The surface that the binder covers is a mostly helical patch of a GntR family transcriptional regulator from Clostridia, where leucine, alanine and tryptophan side chains lie among charged residues and short loops. The binder is a 79-residue minibinder. All structures and binding effects described here are predicted by computation, and none should be taken as an experimental result.

Target sequence: MFQPVGGPKGTRLYEKVVMQIKSAISVGDLKPGDKLPSERELAEIFGVSRTSIREALKSLVAMGLIKIRHGDGIYVCESRGEEQLKNIGAYLMSHQGTLKDLFEIRRVLETEAAAWAAERGAPEKVQELVNLINTVKEGIAKRSGGYLLFLGEHDTKFHLCLAEASENQVLLRVMNNLLDLLAESRARAWSIPGRPLRSVEEHAKIVEAIVSGDVEGAREAMRQHLENVEKEIL

Starting binder sequence: SDDELYEKFAEFFQYYLKDFINLNDEELKKFFSKNGLSLENIENFTDDEFLELFQLLAKFAKENGDEEKFYKLFWRVIF

Co-folded model of the target and the binder:
Amino acid sequence: MFQPVGGPKGTRLYEKVVMQIKSAISVGDLKPGDKLPSERELAEIFGVSRTSIREALKSLVAMGLIKIRHGDGIYVCESRGEEQLKNIGAYLMSHQGTLKDLFEIRRVLETEAAAWAAERGAPEKVQELVNLINTVKEGIAKRSGGYLLFLGEHDTKFHLCLAEASENQVLLRVMNNLLDLLAESRARAWSIPGRPLRSVEEHAKIVEAIVSGDVEGAREAMRQHLENVEKEIL
Amino acid sequence: SDDELYEKFAEFFQYYLKDFINLNDEELKKFFSKNGLSLENIENFTDDEFLELFQLLAKFAKENGDEEKFYKLFWRVIF
Repeated sequence: MFQPVGGPKGTRLYEKVVMQIKSAISVGDLKPGDKLPSERELAEIFGVSRTSIREALKSLVAMGLIKIRHGDGIYVCESRGEEQLKNIGAYLMSHQGTLKDLFEIRRVLETEAAAWAAERGAPEKVQELVNLINTVKEGIAKRSGGYLLFLGEHDTKFHLCLAEASENQVLLRVMNNLLDLLAESRARAWSIPGRPLRSVEEHAKIVEAIVSGDVEGAREAMRQHLENVEKEIL
Repeated sequence: SDDELYEKFAEFFQYYLKDFINLNDEELKKFFSKNGLSLENIENFTDDEFLELFQLLAKFAKENGDEEKFYKLFWRVIF
């Protein structure tokens, strides 16, 4: 589960510890409620000073990933936010759900989110979608560095901004929970040459329909986008 | 910043290969050499080289039955 960290001692060592603990939680090797080794044991396991472990633990507590019970030990949080605990489907999907089932739900929710954004979207929310498209396209066009960052940040920002533009607060909350479930889907898209760039162009078509107030066009553009992604990933 | 992202990519890939699937140093060198990549140059990879490495590791994870864990780990740790 945990391995000693390499590299110069003292330089960013606590960040490397944070990465390993986050990854163990992400893949389910550490489950909610699990007890971590003590501060001293963690220092031995990771091969770092106790000061570095304390910094890492402070960071993980601030992220809401662990909690420290004084005089007892260090535990993985059940959930930092209500989103993870209140979404029983998210828990089941992380262990049992299929990408196919997730895409079925996405098609229902996201096509209507696009349609509602076209119908209801406040001008400033629609402009945020336009700005997202322009920003990611500019980042890609520069190519000198960091276009991966623009691509990674774009997908999450797009779906959240779309949900905000739909003017339905329940949908926004549901979409926030779905984004965490889709980590595998998003990473798979990166393994397919050109898929992330095609997604940017597909998002642009959805935004064009939203800007023009074309409710059925927005619904269909999103449906086609989701179908294109599903066909390549599954 | 951009430099921090690339450092995270390099650390993740070395972590995955060395610590998660537990390749020793000789096996790790073989993996990079066999696939036309240089471990010592990983911090200077272009975006295209990082994507190529990512696609190669995804293929490796698929062949070893760990594909789902690989994708979940990558995305949640890096972003």

Each round edits the reference, meaning the best design so far, and is compared with it. Edited residues always belong to the binder, and residues numbered above 79 always belong to the target.

Round 1 puts lysine in place of Glu7, histidine in place of Phe9 and leucine in place of Phe54, giving what is predicted to be a worse binder. The variant cannot be placed reliably on the target. In the reference, Glu7 has no steady contact, but Phe9 in helix 1 rests on Leu148 and Trp190, and Phe54 in helix 3 on Ala187, Trp190 and Ser191. A more polar ring and a smaller side chain plausibly cover this nonpolar patch less well.

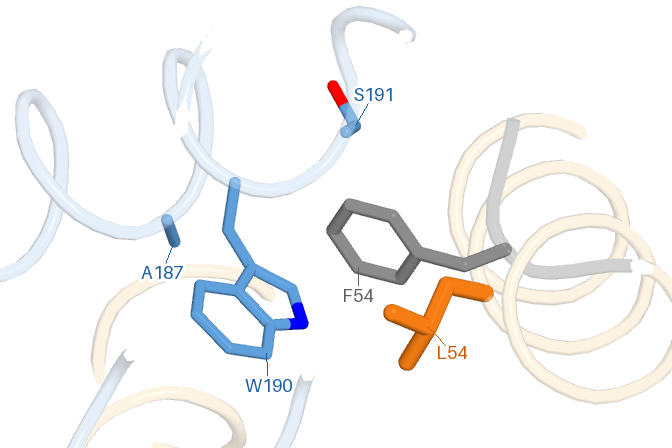
Leucine in place of Phe54 beside Ala187, Trp190 and Ser191, with the old side chain gray, the new one orange and target residues blue. These views use one predicted model apiece and draw its polar contacts as dashes; the text follows the consensus of the predictions, so the two can differ.

In round 2, swapping in histidine for Asp47, serine for Glu67 and tyrosine for Trp75 is predicted to leave a much weaker binder. No dependable pose emerges. In the reference, Asp47 in helix 3 hydrogen-bonds to the backbone of Tyr147 and Leu148, a job that suits a short carboxylate. In helix 4, Glu67 forms a salt bridge with Arg188, and Trp75 lies across Ala183, Arg186, Ala187 and Trp190. Any of these edits could account for the loss.

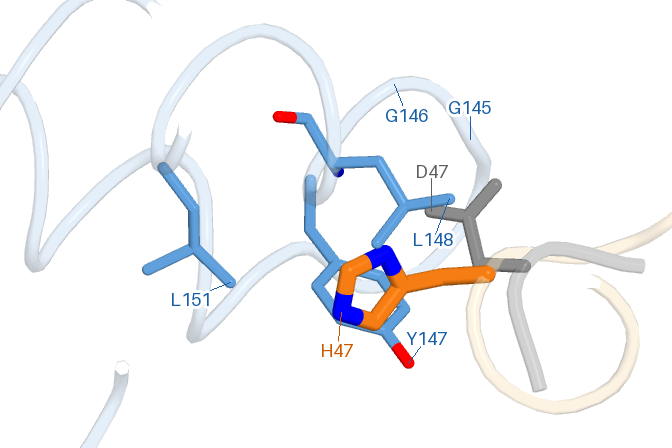
Histidine in place of Asp47, overlaid on the reference pose near Gly146, Tyr147 and Leu148.

Under round 3, with tyrosine in place of Glu4, isoleucine in place of Asp48 and histidine in place of Phe54, the modelled interface becomes far weaker. The binding position is uncertain. Glu4 has no stable partner, whereas Asp48 pairs with Arg143 and hydrogen-bonds to Tyr147, neither of which an isoleucine side chain can do. Histidine also brings polarity to the packing around Trp190.

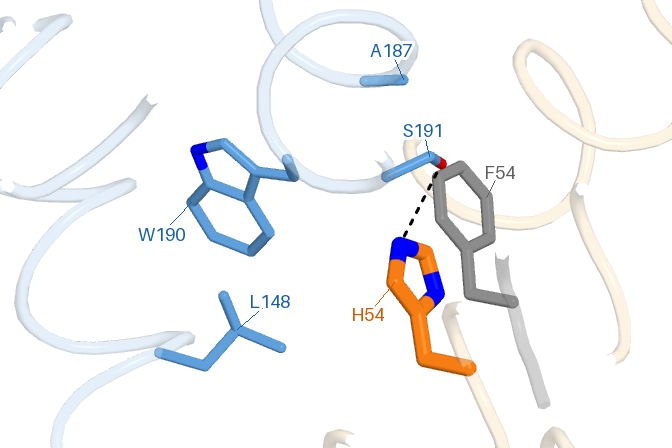
Histidine in place of Phe54, with Leu148, Ala187, Trp190 and Ser191.

With phenylalanine in place of Glu7, lysine in place of Glu11 and tyrosine in place of Phe50 in round 4, predicted affinity stays about level. Position 7 remains out of steady contact, position 11 gives up a faint touch on the target's Met19, and either ring at position 50 only grazes Leu148. Asp47 gains packing on Gly146, but these peripheral changes earn no promotion.

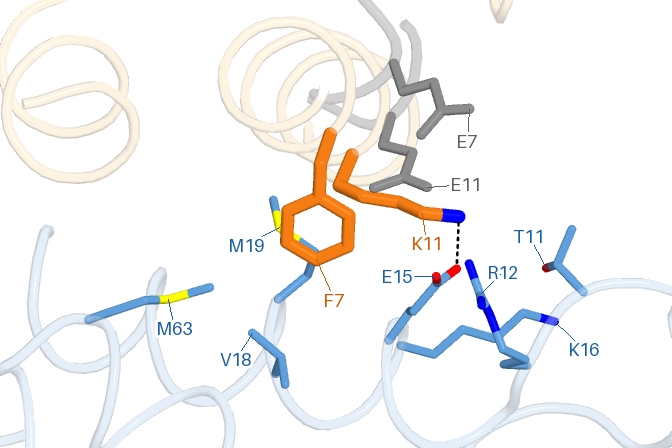
Phenylalanine in place of Glu7 and lysine in place of Glu11, near the target's Glu15, Lys16 and Met19.

Once round 5 puts asparagine in place of Phe9 and lysine in place of Glu67, binding is expected to fall sharply relative to the reference. The complex is left poorly defined. Asparagine offers little surface to Leu148 and Trp190, and lysine sets a positive charge where Arg188 had an acidic partner, so both edits are suspects.

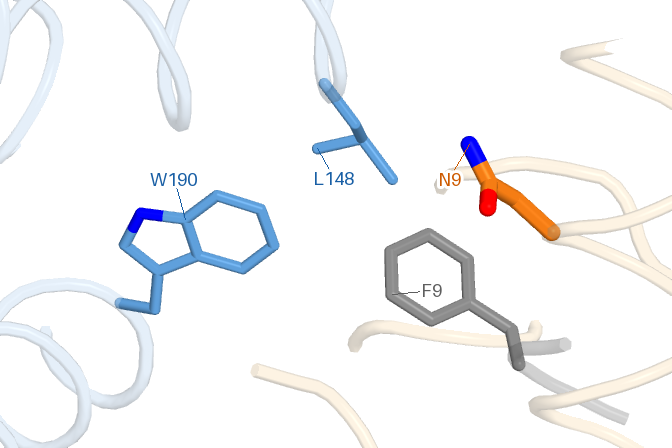
Asparagine in place of Phe9, overlaid on the reference pose beside Leu148 and Trp190.

Round 6, with asparagine in place of Glu4 and tyrosine in place of Phe50, is predicted to be a roughly neutral change. Position 4 stays clear of steady contact, and the added hydroxyl at position 50 finds no partner, the ring still just brushing Leu148. The starting design remains the reference.

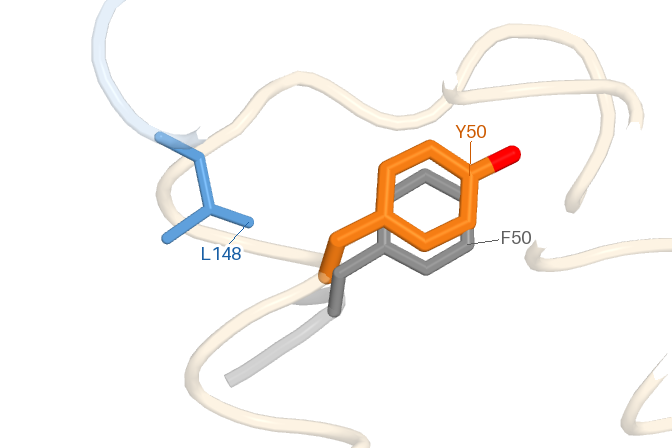
Tyrosine in place of Phe50, next to Leu148.

In round 7, swapping in threonine for Gln55, glutamate for Tyr71 and glutamine for Trp75 is expected to leave a far weaker binder. It has no well-supported pose. In the reference, Gln55 in helix 3 hydrogen-bonds to the Trp190 backbone, while Tyr71 in helix 4 covers Glu184, Ala187 and Arg188 and hydrogen-bonds to Ser191. Removing both large rings probably uncovers the target's alanines, and the new glutamate may be repelled by Glu184.

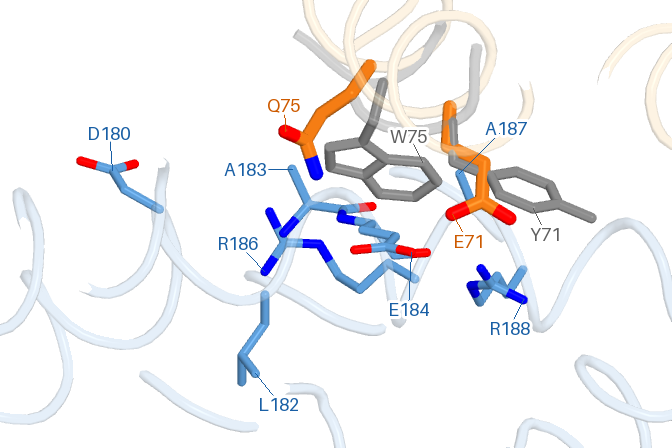
Glutamine in place of Trp75 and glutamate in place of Tyr71, overlaid on the reference pose along Ala183, Glu184, Ala187 and Arg188.

Under round 8, with tryptophan in place of Tyr71 and isoleucine in place of Leu73, the interface is predicted to become much weaker. Its geometry is unresolved. Tryptophan is bulkier than tyrosine and lacks the hydroxyl that can bond to Ser191. Leu73, also in helix 4, leans on the target's Ser23 and Val27, where a differently branched side chain might fit poorly.

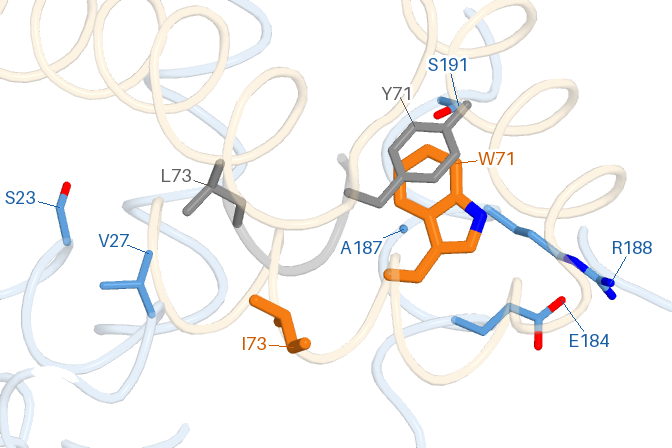
Tryptophan in place of Tyr71 and isoleucine in place of Leu73, with the target's Ser23, Val27, Glu184, Ala187, Arg188 and Ser191.

With aspartate in place of Glu68, phenylalanine in place of Tyr71 and methionine in place of Phe79 in round 9, computed affinity goes down. No trustworthy pose results from these conservative edits. Aspartate keeps the like charge that Glu68 holds near Glu184, phenylalanine drops the hydroxyl at position 71, and methionine replaces the flat terminal ring that lies on Gly152 and Trp190. Their shares in the loss cannot be separated.

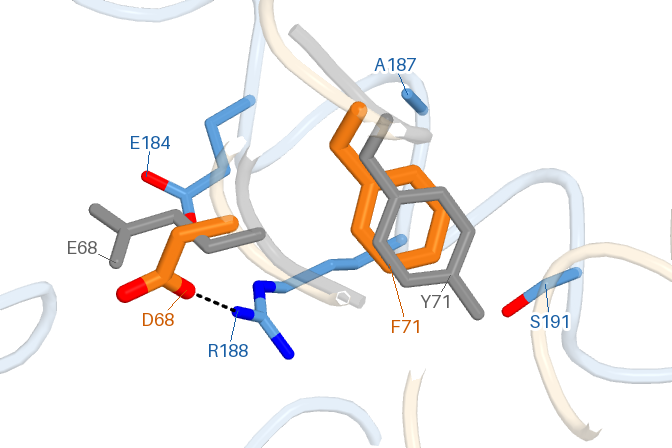
Phenylalanine in place of Tyr71 and aspartate in place of Glu68, near Glu184, Ala187, Arg188 and Ser191.

Once round 10 puts tyrosine in place of Asp48, tyrosine in place of Phe54 and methionine in place of Gln55, binding is expected to decrease greatly. The binder has no clear placement. These helix 3 edits remove the acid facing Arg143 and the amide bonded to the Trp190 backbone. The hydroxyl added at position 54 may also suit its largely nonpolar surroundings badly.

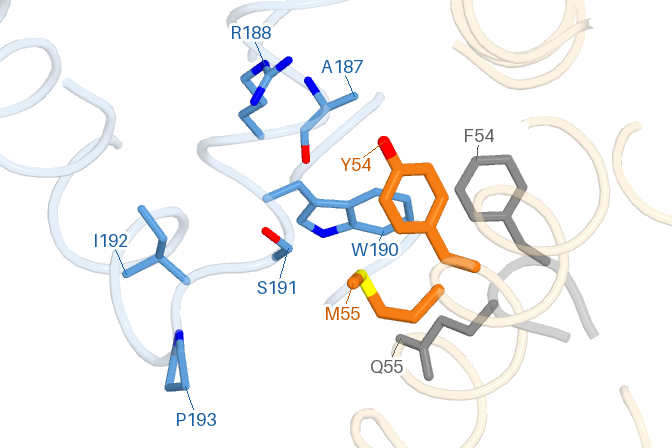
Tyrosine in place of Phe54 and methionine in place of Gln55, beside Ala187, Trp190, Ser191 and Pro193.

Round 11, with methionine in place of Tyr6, isoleucine in place of Phe50 and tyrosine in place of Lys72, yields what is predicted to be a far better binder. Tyr6 in helix 1 hydrogen-bonded to the Gly146 backbone, while methionine packs against Leu149. Isoleucine in helix 3 settles on Leu149 and Trp190, where the old ring only skimmed Leu148. In helix 4, a lysine that scarcely reached Met93 and Glu184 gives way to a ring lying on Met93, Asp180 and Ala183.

The binder also shifts. Phe9 leaves Leu148 and Trp190 for Leu149, Asp47 stops packing on Tyr147, Leu5 reaches Glu153, and Asp2 forms a salt bridge with Arg143. Better nonpolar coverage, especially of Leu149, is a likely reason for the gain, though no edit is tested alone. This variant becomes the reference.

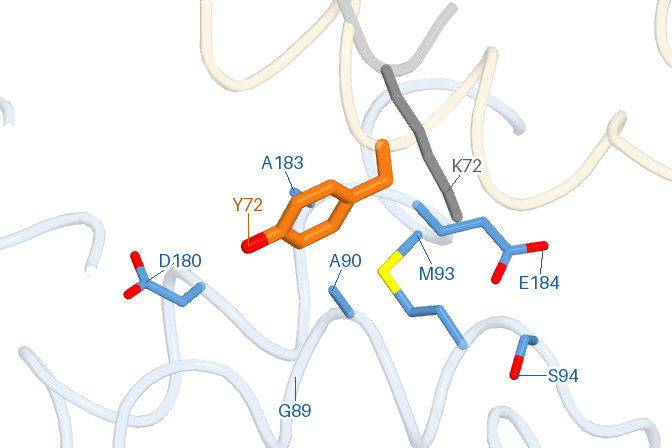
Tyrosine in place of Lys72, with Met93, Asp180, Ala183 and Glu184.

In round 12, swapping in aspartate for Glu4 and lysine for Glu67 is predicted to leave a much weaker binder. The pose is no longer credible. Position 4 has no steady contact and tolerated asparagine earlier, so the likelier cause is the charge reversal at position 67, which replaces attraction to Arg188 with probable repulsion.

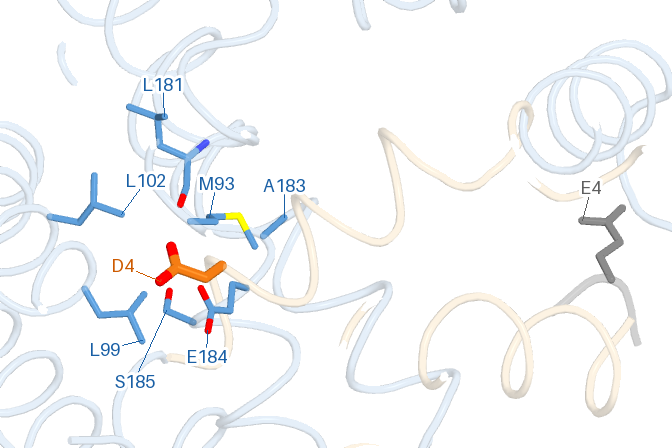
Aspartate in place of Glu4, overlaid on the reference pose, with target residues including Met93, Leu181 and Glu184.

Under round 13, with glycine in place of Glu11, histidine in place of Gln55 and methionine in place of Ile78, the modelled interface becomes stronger. Gln55 by now only grazes Ser191 and Pro193, whereas histidine packs on Ser191 and hydrogen-bonds to its backbone. Methionine in helix 4 newly brushes Leu149, and position 11 stays free of steady contact. The pose moves, costing Tyr72 its packing on Met93 and the binder's Arg76 its packing on Asp180. The new hydrogen bond may explain the gain, and all three edits pass into the reference.

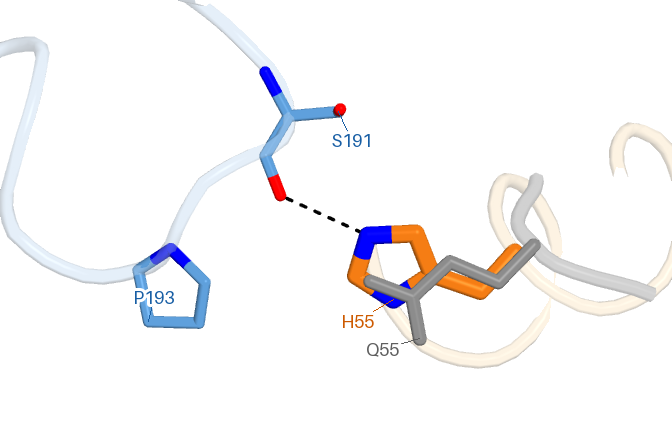
Histidine in place of Gln55 beside Ser191 and Pro193, with the previous binder overlaid on the new pose.

With leucine in place of Tyr71 and glycine in place of Trp75 in round 14, predicted affinity drops steeply. Leucine keeps Ala187 and Arg188 but loses Glu184. Tryptophan spanned Gly152, Asp155, Ala183, Arg186, Ala187 and Trp190, while glycine hardly reaches the alanines and may also loosen helix 4. As the binder shifts, Asp47 gains a hydrogen bond to the Gly146 backbone, but the Glu67 salt bridge breaks, Arg76 leaves Ala183 and Phe79 leaves Glu153. The large rings appear to seat this helix.

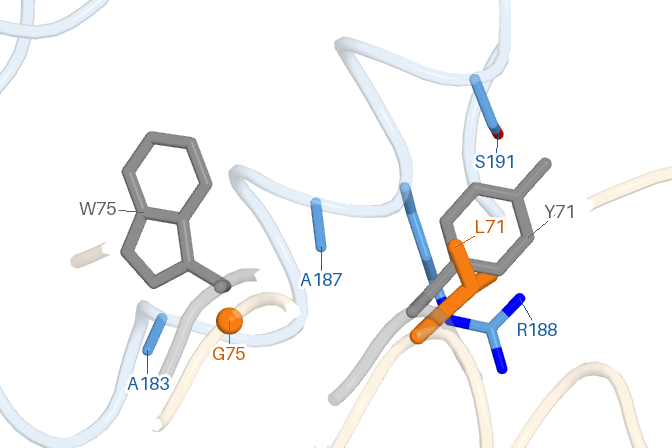
Glycine in place of Trp75 and leucine in place of Tyr71 near Ala183, Ala187 and Arg188, with the previous binder overlaid on the new pose.

Once round 15 puts lysine in place of Glu43 and leucine in place of Lys69, binding is expected to increase relative to the reference. Neither position, one in a loop and the other in helix 4, has a steady target contact before or after. The pose adjusts and Asp47 gains a hydrogen bond to the Gly146 backbone, but that bond also appeared in round 14, and the contacts do not really explain the improvement. Both edits are carried forward.

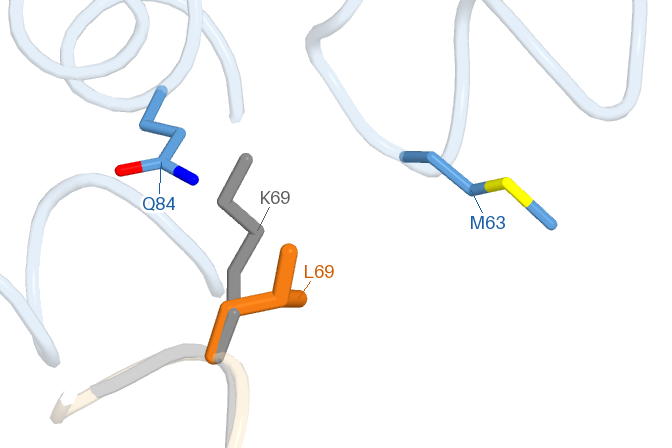
Leucine in place of Lys69 with the target's Met63 and Gln84, the previous binder overlaid on the new pose.

Round 16, with isoleucine in place of Asp2 and lysine in place of Glu68, is predicted to give a far worse binder. Lysine still packs on Glu184 and removes the like-charge pairing, but forms no salt bridge. Isoleucine gives up the link to Arg143. In the shifted pose, Leu5, Met6 and Phe9 all leave Leu149, although the binder's Ile42 now reaches it. This suggests that Asp2 helps hold helix 1 against the target.

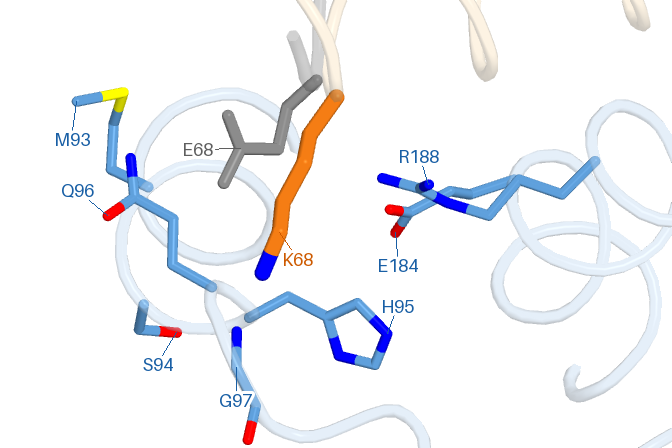
Lysine in place of Glu68, with Met93, His95, Glu184 and Arg188.

The best design overall is that of round 15, which includes the edits of rounds 11 and 13. It has a confidently modelled interface and is predicted to bind far better than the start.

Final binder sequence: SDDELMEKFAGFFQYYLKDFINLNDEELKKFFSKNGLSLENIKNFTDDEILELFHLLAKFAKENGDEELFYYLFWRVMF

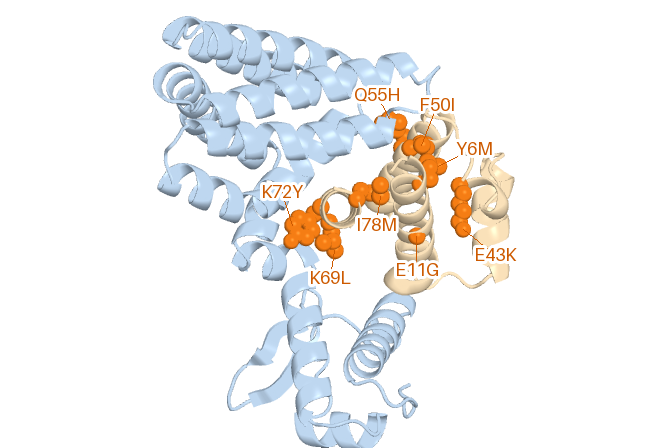
The whole final complex, with the target pale blue, the binder pale orange and side chains that differ from the start as orange spheres.

The predictions favor a nonpolar core over the target's Leu148, Leu149 and Trp190, supplied by the binder's Leu5, Met6, Phe9, Ile50, Leu51, Phe54, Phe74 and Phe79. They favor aromatic rings along the target helix from Asp180 to Trp190, with tyrosine at positions 71 and 72 and tryptophan at 75. Around this core they favor acids at position 2 for Arg143 and position 67 for Arg188, arginine at 76 for Asp180, aspartate at 47 for the backbone from Gly146 to Leu148, and histidine at 55 for the Ser191 backbone.

Because the edits come in groups, the role of each is an inference. On that basis, the predictions argue against polar residues at position 9, any tested replacement of Phe54, Tyr71 or Trp75, and removal of the acids that face the target's arginines, particularly by putting lysine opposite Arg188.